Designing a minibinder against a Vibrio CPXCG protein

The target is a CPXCG motif-containing cysteine-rich protein from Vibrio.

Target sequence: MKKMIGRTIECPHCGHHVPVSFDTSLGSEEFYDDCPACCNPIHFNLNVDEQNNDVDIYVDADDEQYF

Starting binder: SAYERRAIRVFKMIRRLMSIALKARANWDNLSPKKRRKVKKLLRRMIRIIERTLRKYMGKSSLFYEAARMFREAKRFAEENVLNQ

Co-folded model of the target and the binder:
């Protein structure tokens, strides 16, 4: 399985296309990082399924706008 | 290393937690009740994620001990100034 992966996601707050890199070597992770355009926190979910060599990334705004 | 990269992300989240709490405190009177609830929900979720991550990786690198100490202060600040308001 590749250790570092790149994806482009759409910011759920403003729609800016954000290139992101993930380190999959320790498996799944959940974290926040800021959109470079609107500065709102984006909730990232990295799901690593090593049995099927599958990686899924999704984001959400938690149905909220902050400030 | 992979552990160091995960620790760097945790430090970023801790700094962002403090930043959000400071901004919420500074603007508290101008936030609608709905926005106050949203900010609290965000802070609670960030705290949960940081706690889970620290629990998972404590002992894997000394950086996670440093992060835990930093987090304790940021969590206390968020609780006293936003979550308990």
């Amino acid at each position: 399985m590749k250790k570092m992966i790149g994806r482009t996601i759409e910011c759920p707050h403003c729609g800016h296309h954000v290139p992101v890199s993930f380190d999959t070597s320790l498996g799944s992770e959940e974290f926040y990082d800021d959109c470079p355009a609107c500065c709102n926190p984006i909730h990232f979910n990295l799901n690593v399924d090593e049995q099927n060599n599958d990686v899924d990334i999704y984001v959400d705004a938690d149905d909220e706008q902050y400030f | 290393s992979a552990y160091e990269r995960r620790a760097i992300r945790v430090f970023k989240m801790i700094r962002r937690l403090m930043s959000i709490a400071l901004k919420a405190r500074a603007n508290w009177d101008n936030l609608s009740p709905k926005k106050r609830r949203k900010v609290k929900k965000l802070l609670r979720r960030m705290i949960r994620i940081i706690e889970r991550t620290l629990r998972k990786y404590m002992g894997k690198s000394s950086l996670f001990y440093e992060a835990a100490r930093m987090f304790r202060e940021a969590k206390r600040f968020a609780e006293e100034n936003v979550l308990n308001q």

All structures and outcomes described here come from computational predictions of the interface, not from measurements.

The first variant is R6→E + K38→R. In binder helix 1, R6 forms a salt bridge with target E29, lies against L26 and hydrogen-bonds to the backbone of D23 and G27. K38, in helix 2, rests on target Y66. Predicted affinity is essentially unchanged, so the starting design remains the incumbent, the best design so far. E6 pairs with target K2 but sits near the like-charged D23, while R38 keeps the Y66 contact. The new salt bridge may offset some of what is lost.

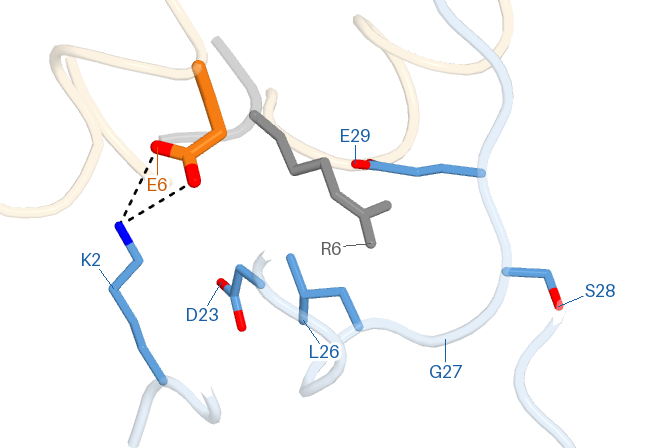
R6→E near target K2, D23 and E29, with the old side chain gray, the new one orange and target residues blue. In every panel, a dashed line is a polar contact in that particular model; only those that persist from model to model count as bonds in the text.

R6→V + M13→R + K23→W alters the same arginine and two other helix 1 residues: M13, which touches target F31, and K23, which touches target F67. The predicted loss is large. No reliable pose emerges, so contacts cannot identify the cause, although placing a charge against F31 may contribute.

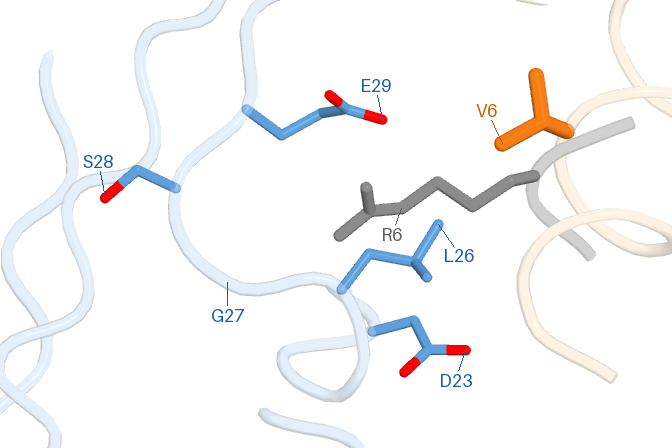
R6→V with target D23, L26, G27 and E29.

In A2→G + L31→R, the original alanine lies against target L26, and the loop leucine against target F67. Predicted affinity increases, and both mutations are carried forward. G2 only grazes the target and R31 makes no lasting contact. Binder R5 gains target M4, while I20 and V39 lose target F67. These changes do not readily explain the gain.

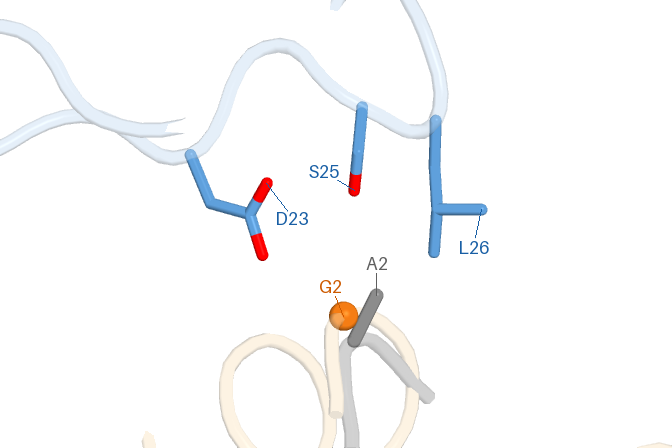
A2→G beside target D23, S25 and L26.

G2→F + V39→F enlarges two lightly engaged residues: G2, near target D23, S25 and L26, and V39 of helix 2, near target Y66. The pair is expected to reduce affinity sharply. Both rings find partners, F2 on target D23 and L26 and F39 on Y66, but R5 stops packing against target M4 and D23, and R6 loses its bond to target G27. The added bulk may displace more useful interactions.

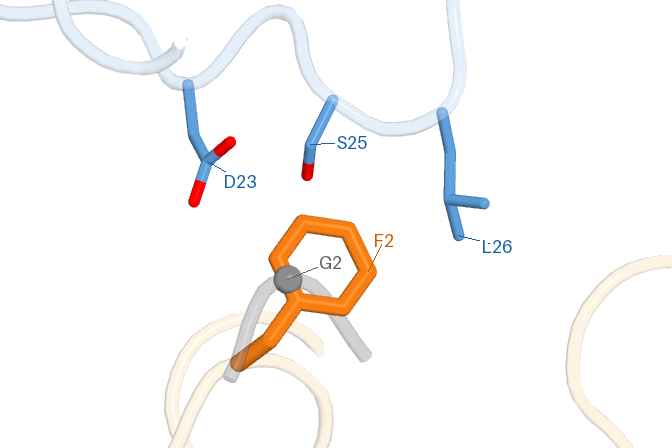
G2→F beside target D23, S25 and L26.

Next comes L42→K + R45→K in helix 2. L42 sits among target Y32, P41 and Y66, while R45 hydrogen-bonds to target Y32 and H43 and pairs with D60. The change is predicted to be tolerated without benefit, and the incumbent stays. Both lysines form salt bridges with target D62, and K42 also reaches target E64. Charge pairing with this acidic loop appears to compensate for the lost contacts.

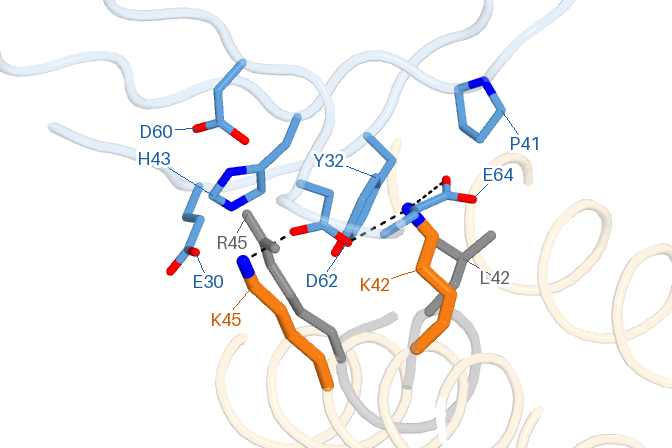
L42→K + R45→K among target Y32, H43, D60, D62 and E64.

R6→L + K38→R + R45→K replaces the residues that engage target E29 and the nearby backbone, D63, and the Y32, H43 and D60 group, respectively. Predicted affinity holds level, and the variant is not retained. L6 touches only target L26, R38 moves to target E64, and K45 keeps target Y32 and H43 while pairing with D62. A new salt bridge from binder K41 to target D63 may help balance the missing R6 bonds.

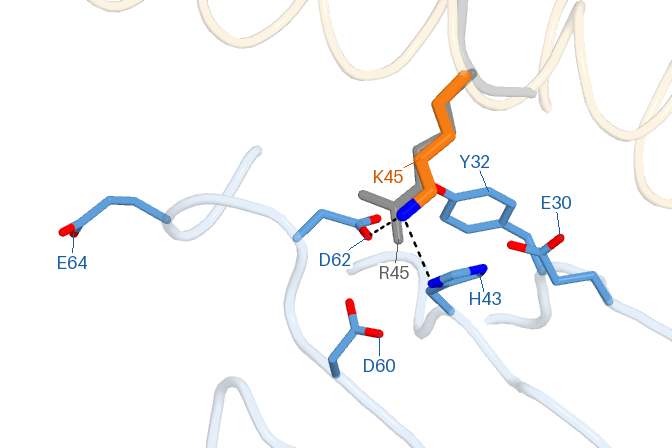
R45→K with target Y32, H43, D60 and D62.

In S1→M + K41→Y + L42→I, the terminal serine originally brushes target D23, K41 pairs with target D62, and L42 contacts target Y32, P41 and Y66. The combination is predicted to be highly damaging. Neither M1 nor Y41 holds a contact, and I42 scarcely reaches target Y32. Unlike lysine at position 42, isoleucine gives up packing without supplying a salt bridge, which may explain part of the loss.

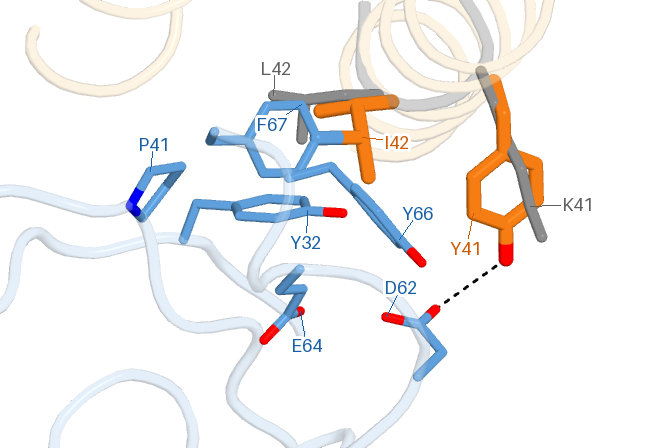
K41→Y + L42→I near target Y32, P41, D62 and Y66.

R5→E + R9→A changes two helix 1 arginines. R5 contacts target M4 and pairs with D23, though it lies near the positive K3, and R9 rests on target F31. Predicted affinity decreases steeply, and the binder cannot be placed with confidence. Reducing positive charge opposite an acidic surface is a plausible cause.

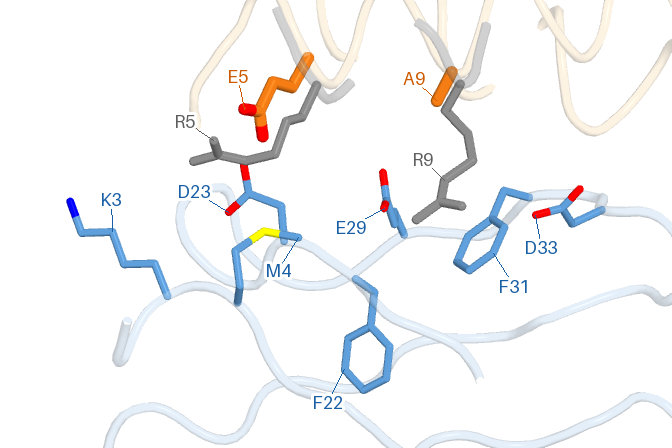
R5→E + R9→A with target K3, M4, D23 and F31.

R6→K + V39→M + M46→E involves the R6 network around target E29, the faint contact of V39 with target Y66, and the packing of M46, in helix 2, against target Y32. A large predicted loss follows, with no dependable pose. Since other variants tolerate glutamate or leucine at position 6, suspicion falls more on the other two mutations, though neither is isolated.

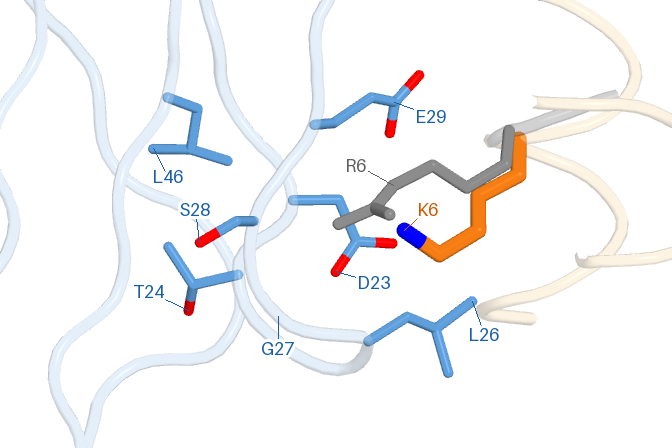
R6→K laid onto the incumbent's pose, near target D23, L26, G27 and E29.

In Y3→F + K38→G + R45→F, Y3 of helix 1 starts on target L26, K38 on target D63, and R45 on target Y32, H43 and D60. The variant is predicted to impair binding. F3 preserves its contact, G38 has none, and F45 merely leans on target H43. Phenylalanine cannot reproduce the arginine's polar bonds, and glycine may also loosen helix 2.

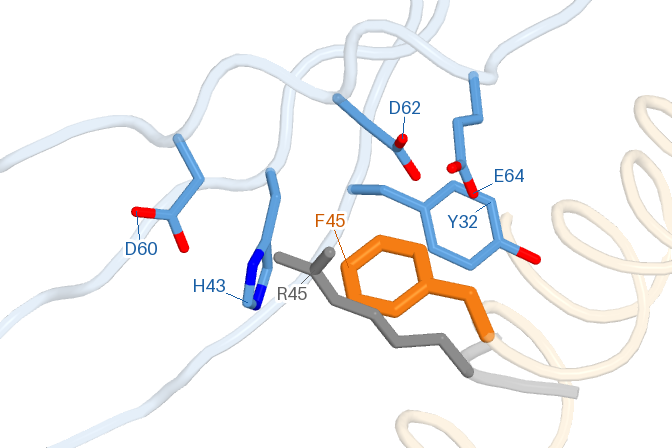
R45→F with target Y32, H43 and D60.

R48→K + Y57→E changes two helix 2 residues, of which R48 has no regular partner and Y57 lies against target L26. Predicted affinity decreases greatly. Neither new residue engages the target, and binder R45 loses its packing on target H43. Exchanging an aromatic ring for a carboxylate beside a leucine seems a likelier cause than the conservative mutation at 48.

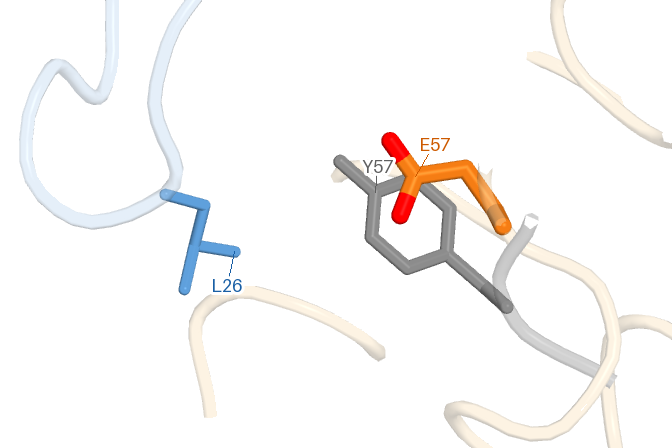
Y57→E beside target L26.

R52→D + Y57→E combines the same tyrosine replacement with a charge reversal at R52, the helix 2 partner of target E30. This pair is predicted to impair binding severely. There is no trustworthy pose to inspect, but aspartate could repel E30, compounding any cost of losing the ring.

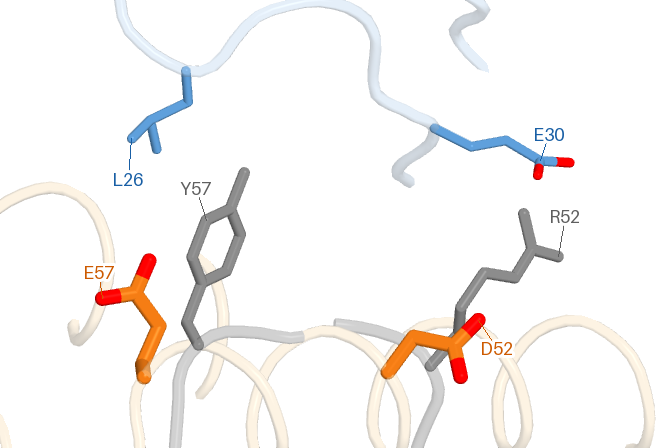
R52→D + Y57→E with target L26 and E30.

S19→L + L42→K + R45→K revisits the two residues around target Y32 and adds a mutation at S19, a helix 1 position without a stable target contact. The result is a predicted gain, and this variant becomes the incumbent. Both lysines again pair with target D62, while L19 stays off the target. The lysines alone were neutral on the same incumbent, so S19→L appears to make the difference in this setting. Contacts do not show why, though leucine's greater helix propensity is one possibility.

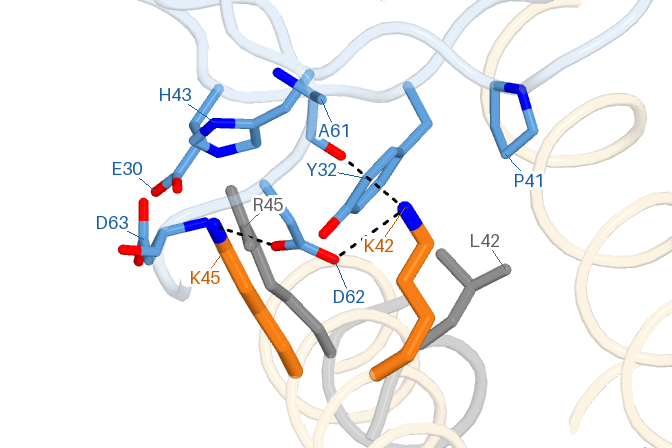
L42→K + R45→K among target Y32, P41, H43 and D62.

Y3→E + R16→L acts on helix 1, where Y3 touches target L26 and R16 pairs with target D34, hydrogen-bonds to the C39 backbone and contacts P41. It is expected to reduce affinity. E3 still reaches L26, and L16 settles against target Y32, D33 and D34. This packing may be a poor substitute for the arginine's polar bonds, although the new charge at position 3 could also matter.

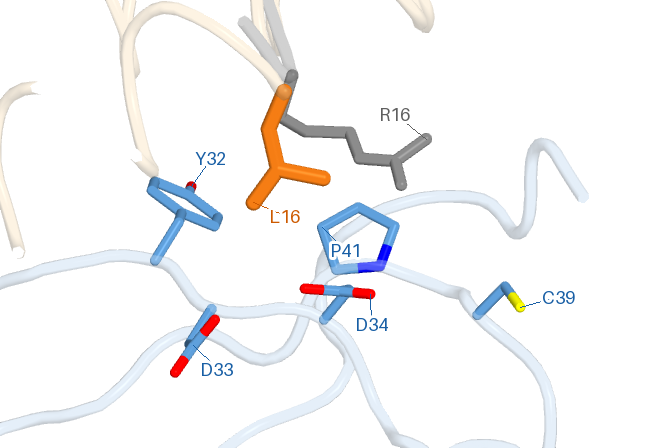
R16→L with target Y32, D33, D34, C39 and P41.

In R5→K + K45→H + K56→E, R5 initially engages target M4 and D23, K45 engages target H43 and D62, and K56 of helix 2 bonds to the backbone of target S28. The predicted loss is substantial. The binder shifts, K5 and E56 have no steady partners, and H45 hydrogen-bonds to target E30. Binder Y3 and R6 also lose contacts, suggesting that the altered side chains together help hold the original orientation.

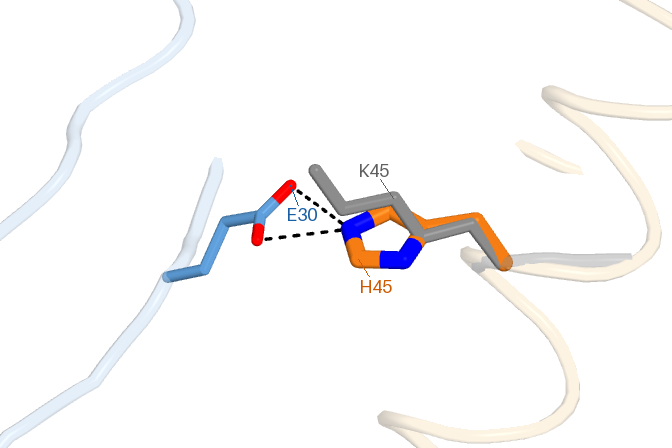
K45→H near target E30, with the old binder laid onto the new pose.

R6→N + M13→E + M46→E replaces the arginine paired with target E29 and two methionines, M13 on target F31 and Y32 and M46 on Y32. Predicted affinity decreases markedly. In a shifted pose, N6 is disengaged, E13 bonds to the backbone of target Y32, and E46 still touches that residue. Carboxylates probably suit this aromatic patch poorly, especially as acidic residues flank it.

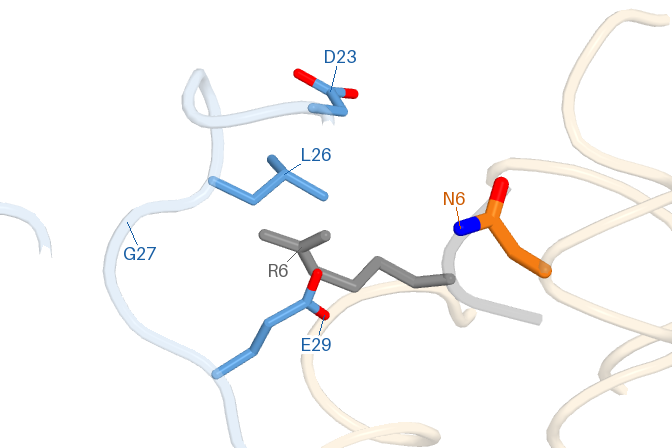
R6→N with target D23, L26, G27 and E29.

G2→A + R25→K restores alanine where glycine skims target D23, S25 and L26, and changes a helix 1 arginine with no persistent target contact. There is no appreciable predicted effect, and the incumbent stands. A2 regains target L26 and K25 remains unengaged, so the restored contact seems to be worth little here.

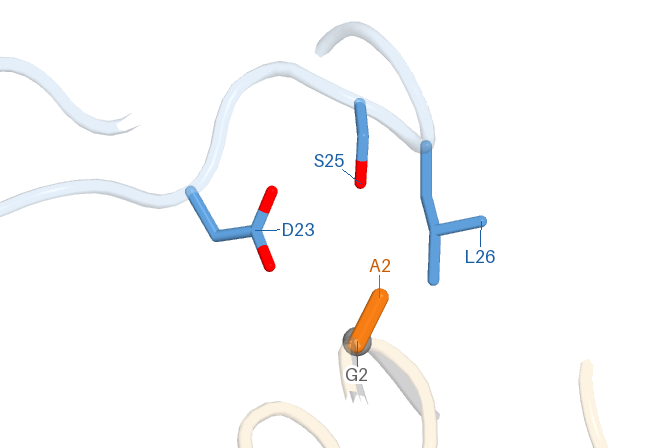
G2→A beside target D23, S25 and L26.

R16→Y + K45→P + K56→L replaces three basic residues, whose target partners include D34 and C39, H43 and D62, and S28, respectively. The set is expected to reduce affinity drastically, and its pose is uncertain. Lost salt bridges and a proline within helix 2 are both plausible causes.

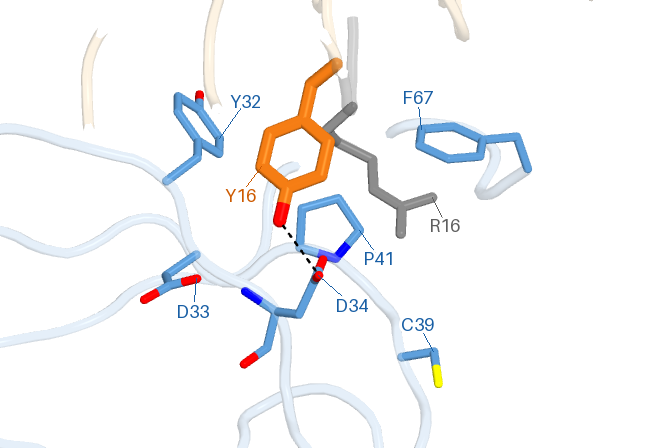
R16→Y with target D34, C39 and P41.

G2→A + I14→V + P33→R joins the alanine restoration near target L26 to mutations at I14 in helix 1 and P33 in helix 2, neither of which steadily touches the target. The combination is predicted to be advantageous and is kept. A2 rests on L26, R6 adds a bond to the backbone of target S28, and R9 gains packing on target E29. V14 and R33 stay off the interface. Added positive charge or relief of a helical proline may help, but no single mutation can be credited.

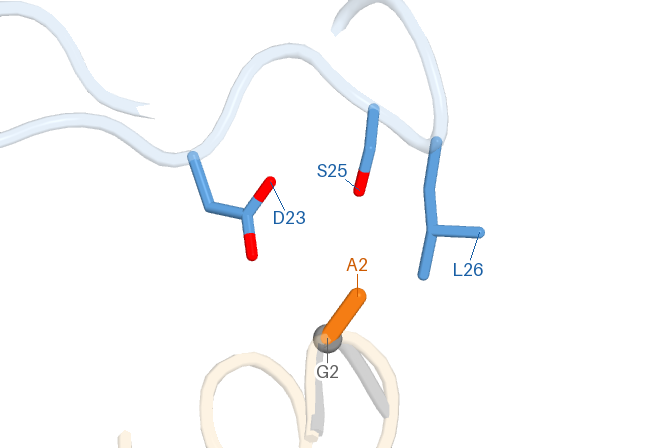
G2→A with target D23, S25 and L26.

This last variant is the best overall, with a confidently modelled interface and a large predicted gain over the start. It carries I14→V + S19→L + L31→R + P33→R + L42→K + R45→K, position 2 having returned to alanine.

Final binder: SAYERRAIRVFKMVRRLMLIALKARANWDNRSRKKRRKVKKKLRKMIRIIERTLRKYMGKSSLFYEAARMFREAKRFAEENVLNQ

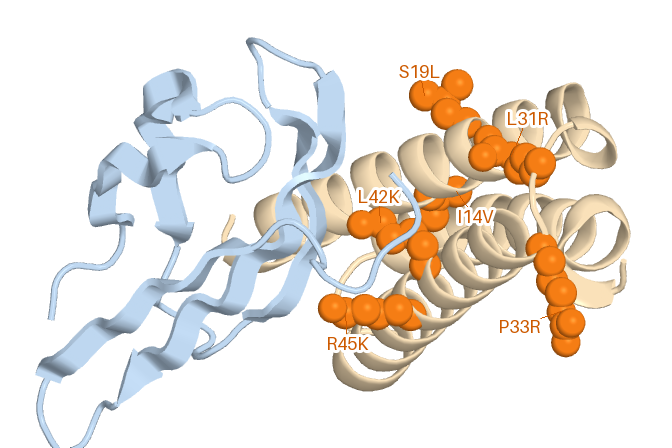
The final complex, with the target pale blue, the binder pale orange and side chains that differ from the start as orange spheres.

The predictions favor a binder that meets this target's acidic surface with basic side chains. On helix 1, R5 pairs with target D23, R6 and R9 with E29, K12 with D33, and R15 and R16 with D34. On helix 2, K42 and K45 pair with target D62, and R52 with E30. Nonpolar packing complements these charges: binder M13, M46 and I49 cover the target's F31 and Y32 patch, while A2, Y3 and Y57 surround target L26.

In the combinations tried, position 42 accepts leucine or lysine, position 45 accepts arginine or lysine, and R6 can be replaced despite its extensive bonding. Positions off the interface, such as 19, also deserve attention. Although the evidence comes from combined mutations, the predictions argue against acidic residues at 5, 13, 46, 52 and 57, bulky rings at 2 and 39 together, and giving up the positive charge at 16 or 45.